Nanobody design against the UPF0102 protein ENS81_13935

The site on ENS81_13935, a UPF0102 protein from a Planctomycetota bacterium, posed a mixed chemical problem. A nanobody had to cover a hydrophobic patch formed by strands, a helix and loops while accommodating lysine and aspartate at its margins. All structures and outcomes here came from prediction, and no affinity was measured.

Target sequence: MKLSAKARAAEDAAADFLRRRGYKIAQRNFATRLGEIDIVALDDAMVVFVEVKSRSADDFGAPEVAVDKAKRARLRRVAQLFLERHNLTDMPCRFDVIALTRAPSGEGWDIELFQDAF

Starting nanobody: QVQLQESGGGLVQPGGSLRLSCTASESMSGFLYMGWYRQISGKERELVARIYIFIDGTDYSDSVKGRFTITRDNTKNTVYLQMNSLKRGDTAVYYCNARLSRNLVLEDIWGQGTQVTVSS

Modelled complex:
Amino acid sequence: MKLSAKARAAEDAAADFLRRRGYKIAQRNFATRLGEIDIVALDDAMVVFVEVKSRSADDFGAPEVAVDKAKRARLRRVAQLFLERHNLTDMPCRFDVIALTRAPSGEGWDIELFQDAF
Amino acid sequence: QVQLQESGGGLVQPGGSLRLSCTASESMSGFLYMGWYRQISGKERELVARIYIFIDGTDYSDSVKGRFTITRDNTKNTVYLQMNSLKRGDTAVYYCNARLSRNLVLEDIWGQGTQVTVSS
């Protein structure tokens, strides 16, 4: 529902990174009773559903990028609701994961994009 | 099958304005974008402007940025291209385009084209 200040900063950084890579952001925080998708975007003609993963400044190491089977199934159902709401069910789509690790300075992020992650 | 109907072309003096319209024969809901390409005589067809249907987004070629504006009216299944400060180099056939998907296959639909002539 509401994001903490740190979670909001990570998602803002993710959105900016995606825009620099040529994505167009369609919606952030698409929420349903089944769950939520952090970012919905376009990469050219592909509808992309993006999961944002981050680690705090006190937690060294890359964030876990894996999305377990149950969560993948739930995200696919939420994505389907987005596609239906916008009459996009005939559009190609994929799921990306964007991993953000707080930079050692505590300012900024080390960002890695995993396209077609699941 | 989606059909696109263009209107609004014609003859105009340099510095003048024209507005092109393009109406789709069915709902634009579900299209990726609609827009305009042009073919200047002796050259390949090039993007002019496009407007995305389910997001707030437009693309303009550098040669028209600041002079042309694309807008849409979803209730009329119509996009408009307002063309201001026209130059002789804008003379071309302008083609409406829609990009959509059917069964996960992306398609481009094209109008018949409308002539824009900028001449004194």
């Amino acid at each position: 529902m509401k994001l903490s200040a740190k979670a909001r900063a990570a998602e803002d950084a993710a959105a900016d990174f995606l825009r620099r890579r040529g994505y167009k952001i369609a919606q952030r925080n698409f929420a349903t009773r089944l769950g939520e998708i952090d970012i919905v975007a376009l990469d050219d003609a592909m509808v992309v559903f993006v999961e944002v993963k981050s680690r705090s400044a006190d937690d060294f190491g890359a964030p876990e990028v894996a999305v377990d089977k149950a969560k993948r199934a739930r995200l696919r159902r939420v994505a389907q609701l987005f596609l239906e709401r916008h009459n996009l069910t005939d559009m190609p789509c994929r799921f990306d994961v964007i991993a953000l690790t707080r930079a050692p300075s505590g300012e900024g992020w080390d960002i890695e994009l995993f396209q077609d992650a699941f | 099958q989606v059909q696109l109907q263009e209107s609004g072309g014609g003859l105009v003096q340099p510095g003048g304005s024209l507005r092109l319209s393009c109406t789709a024969s069915e709902s634009m809901s579900g299209f990726l974008y609609m827009g305009w390409y042009r073919q200047i005589s002796g050259k390949e067809r090039e993007l002019v402007a496009r407007i995305y249907i389910f997001i707030d987004g437009t693309d303009y070629s550098d040669s028209v940025k600041g002079r042309f504006t694309i807008t849409r009216d979803n209730t009329k299944n119509t996009v408009y291209l307002q063309m201001n400060s026209l130059k002789r180099g804008d003379t071309a056939v302008y083609y409406c385009n829609a990009r959509l998907s059917r069964n996960l296959v992306l398609e481009d639909i094209w109008g018949q084209g409308t002539q824009v002539t900028v001449s004194s």

Numbering runs sequentially along each chain, not by an antibody scheme. In the starting model, the binder's Leu32 in CDR1 lay against target Leu42, Ala45 and Met91. CDR2 covered the strands and helix, with binder Asp59 forming a salt bridge to target Lys24, and CDR3 met the target loop around Asp90. Each mutant was compared with the reference, the best design up to that point.

1. The binder's Phe54 to His was paired with Leu104 to Val. Phe54, in CDR2, had sat against target Ala26, Leu42, Phe82 and Leu88, while Leu104, in CDR3, had touched target Asp90 and Met91 and shared a backbone hydrogen bond with Asp90. Computed binding went down sharply, and the starting design remained the reference. No reliable pose emerged. Polar histidine may have suited the hydrophobic patch poorly, but the valine could also have contributed.

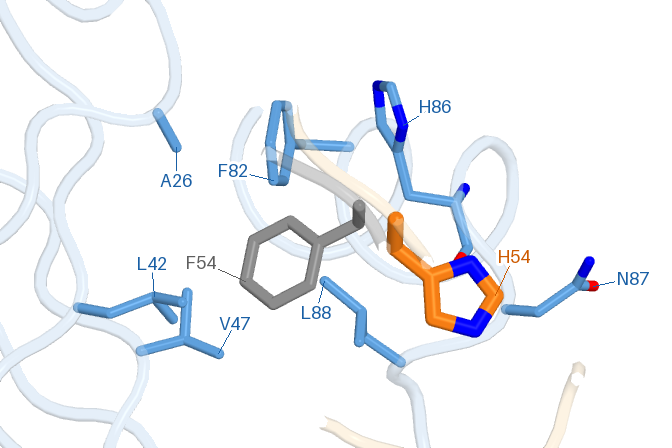
Phe54 to His near target Ala26, Leu42, Phe82 and Leu88, with the old side chain gray, the new one orange and target residues blue. These views use one predicted model apiece and draw its polar contacts as dashes; the text follows the consensus of the predictions, so the two can differ.

2. Ile55 to Met in CDR2 came with Ser101 to Gly in CDR3. Ile55 had rested on target Lys24 and Ala26; Ser101 had touched target Asp90 and Met91 and hydrogen-bonded to the Asp90 backbone. The pair was computed to be favorable and became the reference. Met55 lay on target Ala26 and Leu42, Gly101 only grazed the target, and binder Leu104 lost contact with Met91. Flexible methionine may have fitted the strands better, or glycine may have relaxed CDR3.

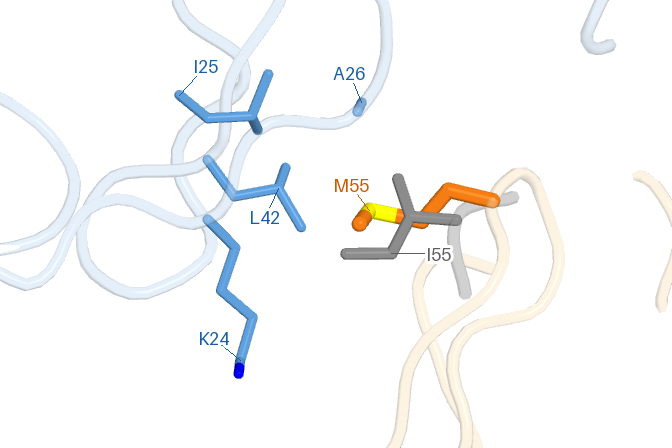
Ile55 to Met beside target Lys24, Ala26 and Leu42.

3. Arg99 to Gly removed a CDR3 side chain that had only brushed target Ala45. The mutant ranked far lower and was dropped. It could not be placed on the target with confidence. So light a contact did not explain the loss; glycine may have loosened the base of the loop.

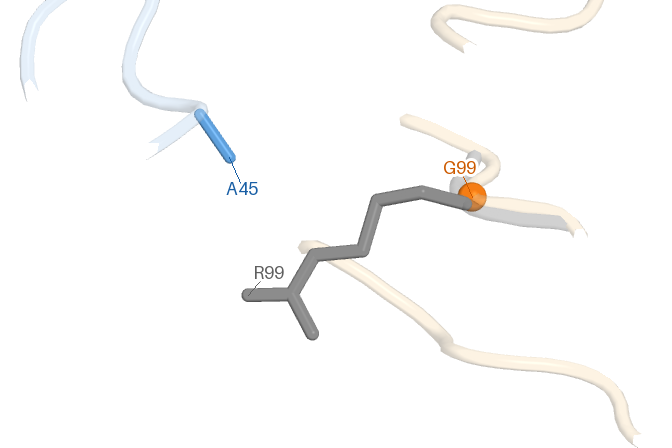
Arg99 to Gly near target Ala45, with the mutant laid onto the earlier design's pose.

4. This mutant combined Phe54 to Tyr, Leu104 to Tyr and Val105 to Gly. Phe54 had occupied the hydrophobic patch, now including target His86; Leu104 had held Asp90, and Val105 had skimmed Asp90 and Pro92. The set was strongly disfavored by the calculation and was discarded. Its binding mode was uncertain. A buried hydroxyl at 54, a bulky ring at 104 or a slacker CDR3 could each have been responsible.

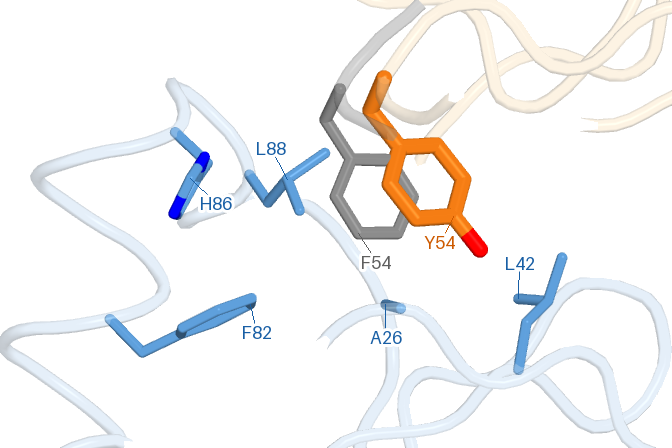
Phe54 to Tyr among target Ala26, Leu42, Phe82, His86 and Leu88.

5. Leu100 to Arg altered a CDR3 residue in marginal contact with target Met91. Computed binding went up, and Arg100 joined the reference. The arginine was just as marginal, so contacts did not account for the gain. Positive charge near the target's acidic loops, or the removal of an exposed leucine, may have helped.

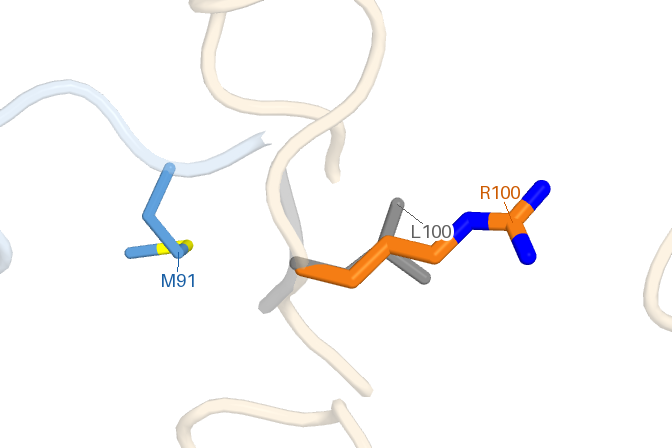
Leu100 to Arg near target Met91.

6. Gly101 to Arg put a long, charged side chain where the binder had lightly touched target Asp90 and Met91. This was predicted to be severely damaging, so glycine stayed. No dependable pose was found. Since serine and glycine had both been accommodated, the position probably lacked room for arginine, despite the nearby aspartate.

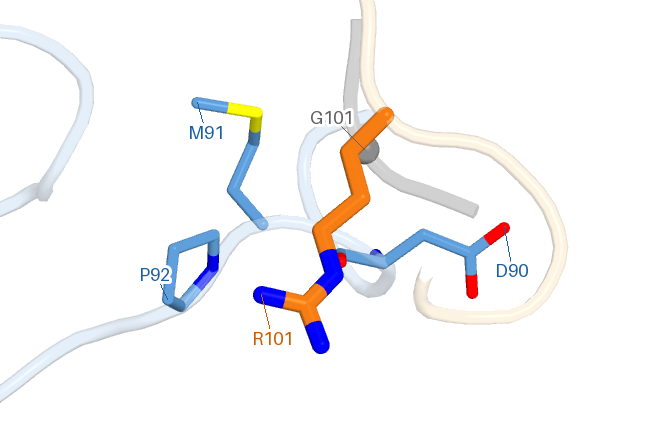
Gly101 to Arg beside target Asp90, Met91 and Pro92.

7. Leu104 to Gly and Leu106 to Ala trimmed CDR3. Leu104 had held target Asp90 by both packing and a backbone hydrogen bond, and Leu106 had covered target Ala45, Met91 and Pro92. The mutant was predicted to be tolerated, without displacing the reference. Gly104 kept the hydrogen bond, Ala106 kept only Pro92, and binder Met55 left Leu42. Backbone pairing apparently mattered more here than leucine bulk.

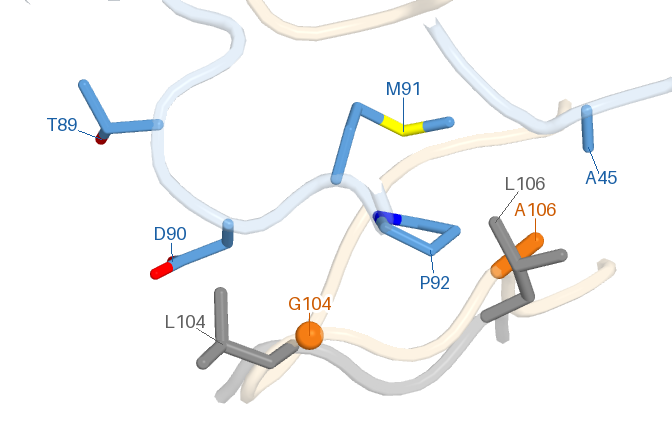
Leu104 to Gly and Leu106 to Ala along target Ala45, Asp90, Met91 and Pro92.

8. Tyr52 to Trp and Phe54 to Leu changed the aromatic residues of CDR2. Tyr52 had leaned on target Lys24 and Leu42, and Phe54 on the hydrophobic patch. The combination ranked much lower and was rejected. Both new side chains kept the old partners, and Trp52 also reached target Asp43, while binder Arg99 lost a contact with Ala45 present in the reference. Those contacts explained little; the altered shapes may simply have fitted less well.

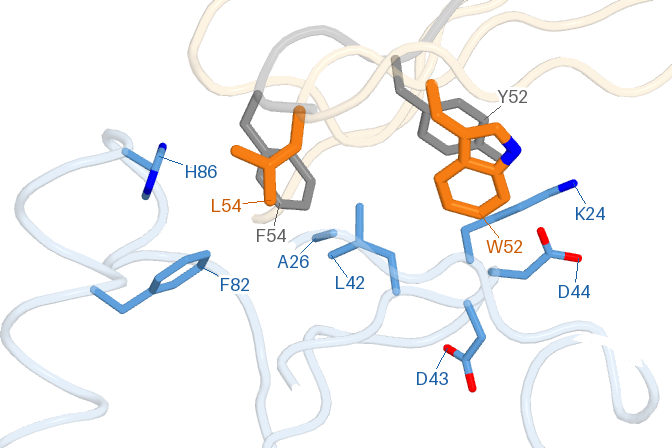
Tyr52 to Trp and Phe54 to Leu against target Lys24, Ala26, Leu42, Asp43, Phe82 and His86.

9. Tyr52 to Lys replaced the ring lying on target Lys24 and Leu42. Computed binding fell steeply, and the reference kept tyrosine. The model gave no trustworthy pose. Lysine presumably gave up a flat packing surface while bringing like charge close to Lys24.

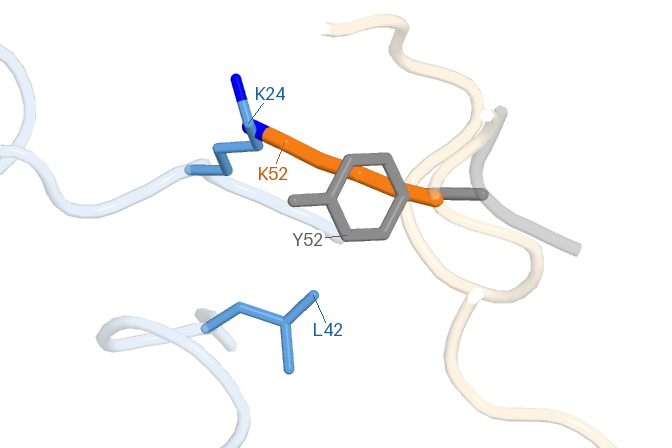
Tyr52 to Lys near target Lys24 and Leu42, with the mutant laid onto the earlier design's pose.

10. Gly57 to Ser in CDR2 accompanied Arg99 to Val and Leu106 to Ala. Gly57 had made no steady contact, Arg99 had rested on target Ala45, and Leu106 on Ala45, Met91 and Pro92. Together they were predicted to be advantageous, and all were carried forward. Ser57 hydrogen-bonded to target Lys24, Val99 only grazed Ala45, and Ala106 retained Pro92. Binder Ser29 lost its hydrogen bond to target Asn87, and Met55 left Leu42. The new bond to Lys24 was a plausible contributor, though not isolated. Valine may have supported the loop at 99 in a way that glycine had not.

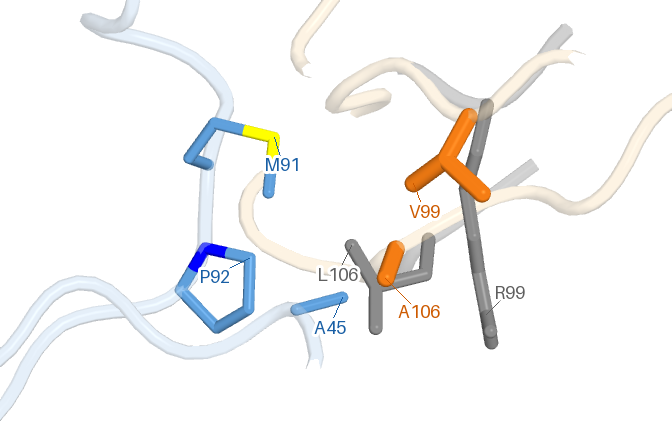
Arg99 to Val and Leu106 to Ala near target Ala45, Met91 and Pro92.

11. Asp56 to Pro, Leu104 to Gly and Asp108 to Asn were made together. Only Leu104 had steadily engaged the target, at Asp90. Computed binding was essentially unchanged, and the reference stood. Gly104 preserved the backbone bond, while Pro56 and Asn108 found no lasting partner. Binder Met55 gained target Lys24 and Phe54 lost Phe82, shifts that were apparently minor or offsetting.

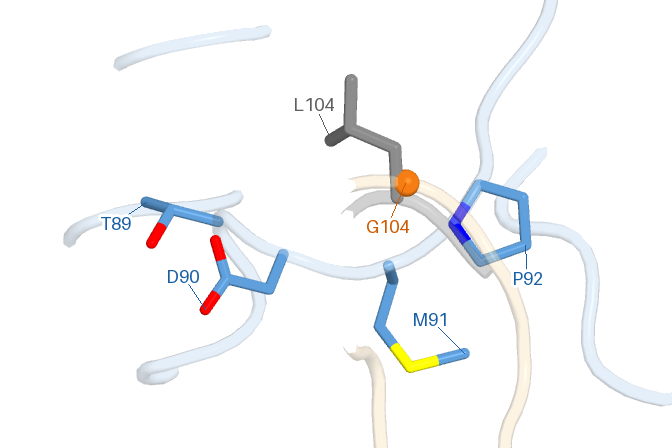
Leu104 to Gly beside target Thr89, Asp90, Met91 and Pro92.

12. Tyr52 to Met was combined with Ala106 to Tyr. The old residues had touched target Lys24 and Leu42, and target Pro92, respectively. The pair was computed to be unfavorable and was not kept. Met52 retained the tyrosine's partners, and Tyr106 lay on Ala45 instead of Pro92. Binder Ser29 regained Asn87 and binder Tyr33 bonded to the backbone of target Asp44, but Ser57 lost Lys24. Either the missing ring at 52 or the added bulk at 106 may have shifted the fit.

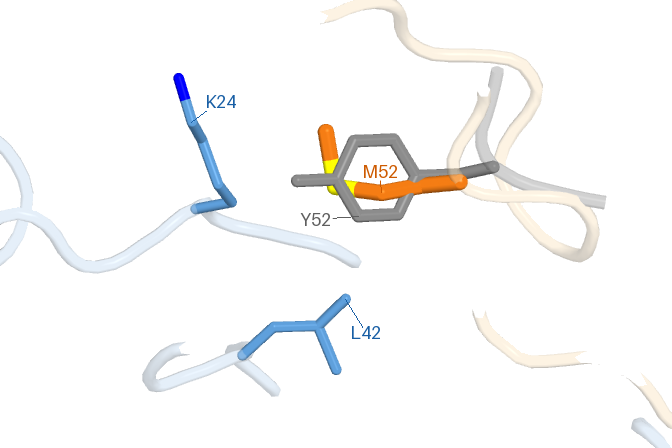
Tyr52 to Met against target Lys24 and Leu42.

13. Met28 to Ile, at a CDR1 position without steady target contact, joined Leu104 to Gly, at the residue paired with target Asp90. The mutant ranked about level with the reference, which was retained. Ile28 stayed clear of the interface, and Gly104 kept the backbone bond, which needed no side chain.

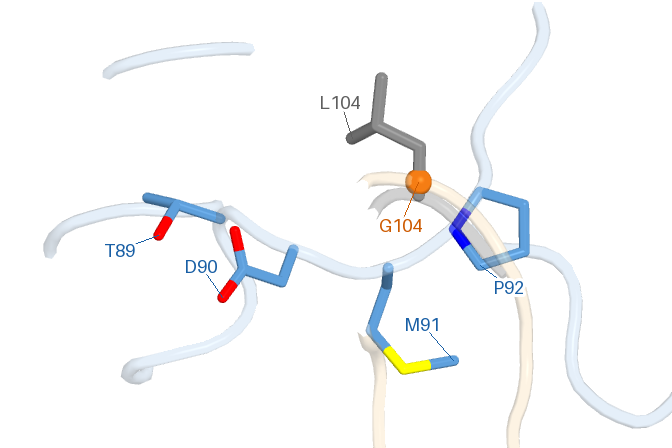
Leu104 to Gly at the target loop from Thr89 to Pro92.

14. Met28 to Ile, Leu104 to Gly and Asp108 to Asn again altered residues of which only Leu104 had held the target, at Asp90. The calculation neither favored nor disfavored the set, and it was not adopted. The backbone bond persisted and the other positions remained unengaged, suggesting that the charge at 108 mattered little.

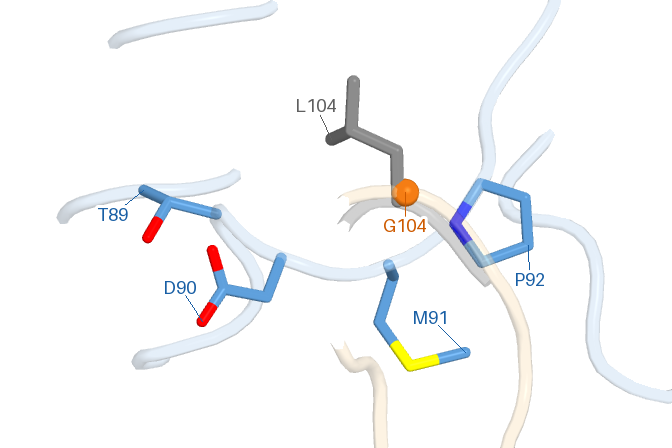
Leu104 to Gly near target Asp90 and Met91.

15. Asp56 to Pro was paired with Leu104 to Gly; Asp56 had lacked a steady partner, whereas Leu104 had met target Asp90. Computed binding held steady, as did the reference. Gly104 still bonded to Asp90, and binder Met55 picked up Lys24. Pro56 made no stable contact, and CDR2 seemed able to absorb its rigidity.

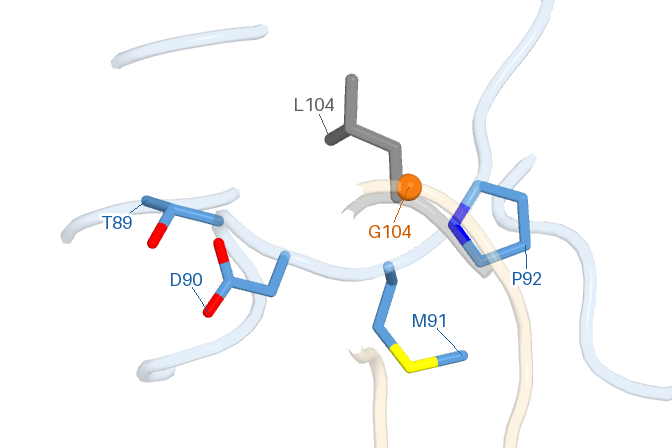
Leu104 to Gly alongside target Asp90 and Pro92.

16. Phe54 to Leu was tested alone, replacing the ring set against target Ala26, Leu42, Phe82, His86 and Leu88. The mutant ranked lower, and phenylalanine remained. Leu54 kept those partners except Leu42. Binder Met55 gained Lys24 and Leu42 and Ser29 regained Asn87, but Ser57 lost Lys24 and Ala106 lost Pro92. Hydrophobicity alone seemed insufficient, probably because the larger, flat ring filled the patch better.

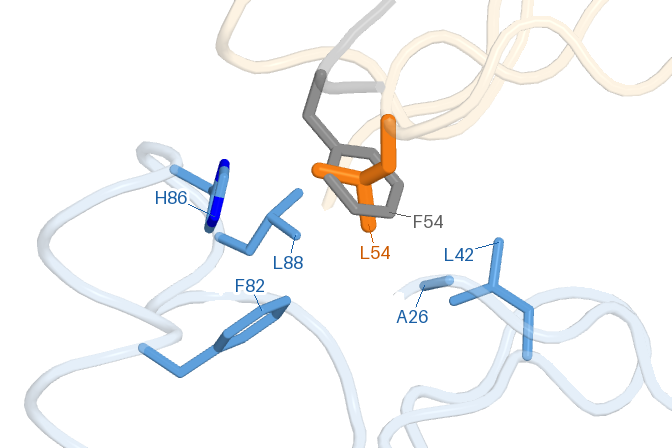
Phe54 to Leu among target Ala26, Leu42, Phe82, His86 and Leu88.

17. Leu104 to Gly, at the contact with target Asp90, came with Asp108 to Asn, which lay off the interface. Both were predicted to be tolerated but brought no clear gain, so the reference was unchanged. Gly104 maintained the backbone bond and Asn108 stayed unengaged, again suggesting that neither original side chain was needed.

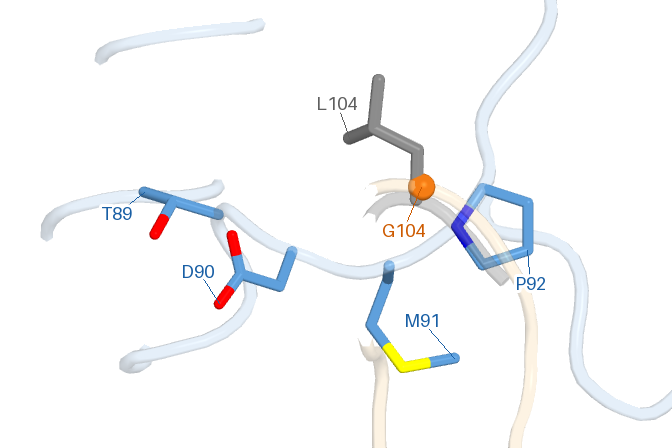
Leu104 to Gly next to target Thr89, Asp90 and Met91.

The best design overall was mutant 10, which ranked far higher than the start and had a confidently predicted interface. It carried Ile55 to Met, Gly57 to Ser, Arg99 to Val, Leu100 to Arg, Ser101 to Gly and Leu106 to Ala.

Final nanobody: QVQLQESGGGLVQPGGSLRLSCTASESMSGFLYMGWYRQISGKERELVARIYIFMDSTDYSDSVKGRFTITRDNTKNTVYLQMNSLKRGDTAVYYCNAVRGRNLVAEDIWGQGTQVTVSS

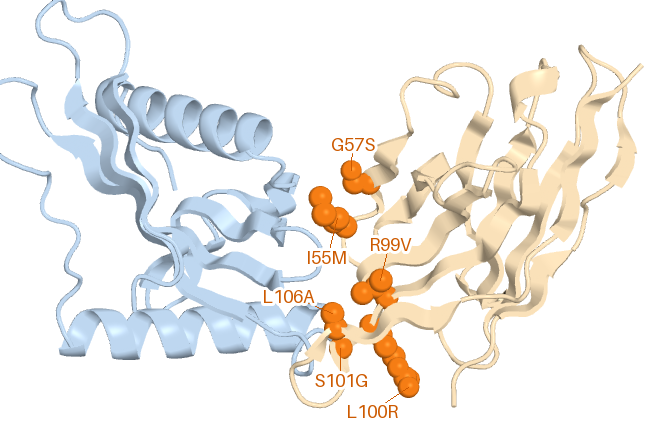
The final complex, with the target pale blue, the binder pale orange and side chains that differ from the start as orange spheres.

The predictions favored an aromatic CDR2, with binder Phe54 against target Ala26, Leu42, Phe82, His86 and Leu88, and binder Tyr52 across Lys24 and Leu42. Binder Met55 added hydrophobic cover on Ala26, while Ser57 and Asp59 gave target Lys24 polar and acidic partners. Binder Leu32 covered Leu42, Ala45 and Met91, although neither it nor Asp59 was varied. In CDR3, the backbones of binder residues 102 and 104 paired with target Asp90; leucine or glycine served at 104, and alanine sufficed at 106. The calculations also preferred arginine to leucine at 100 and a small residue at 101. They argued against glycine at 99, arginine at 101, lysine at 52 and leucine at 54. Histidine or tyrosine at 54 and tryptophan or methionine at 52 also warranted caution, though these appeared only alongside other replacements.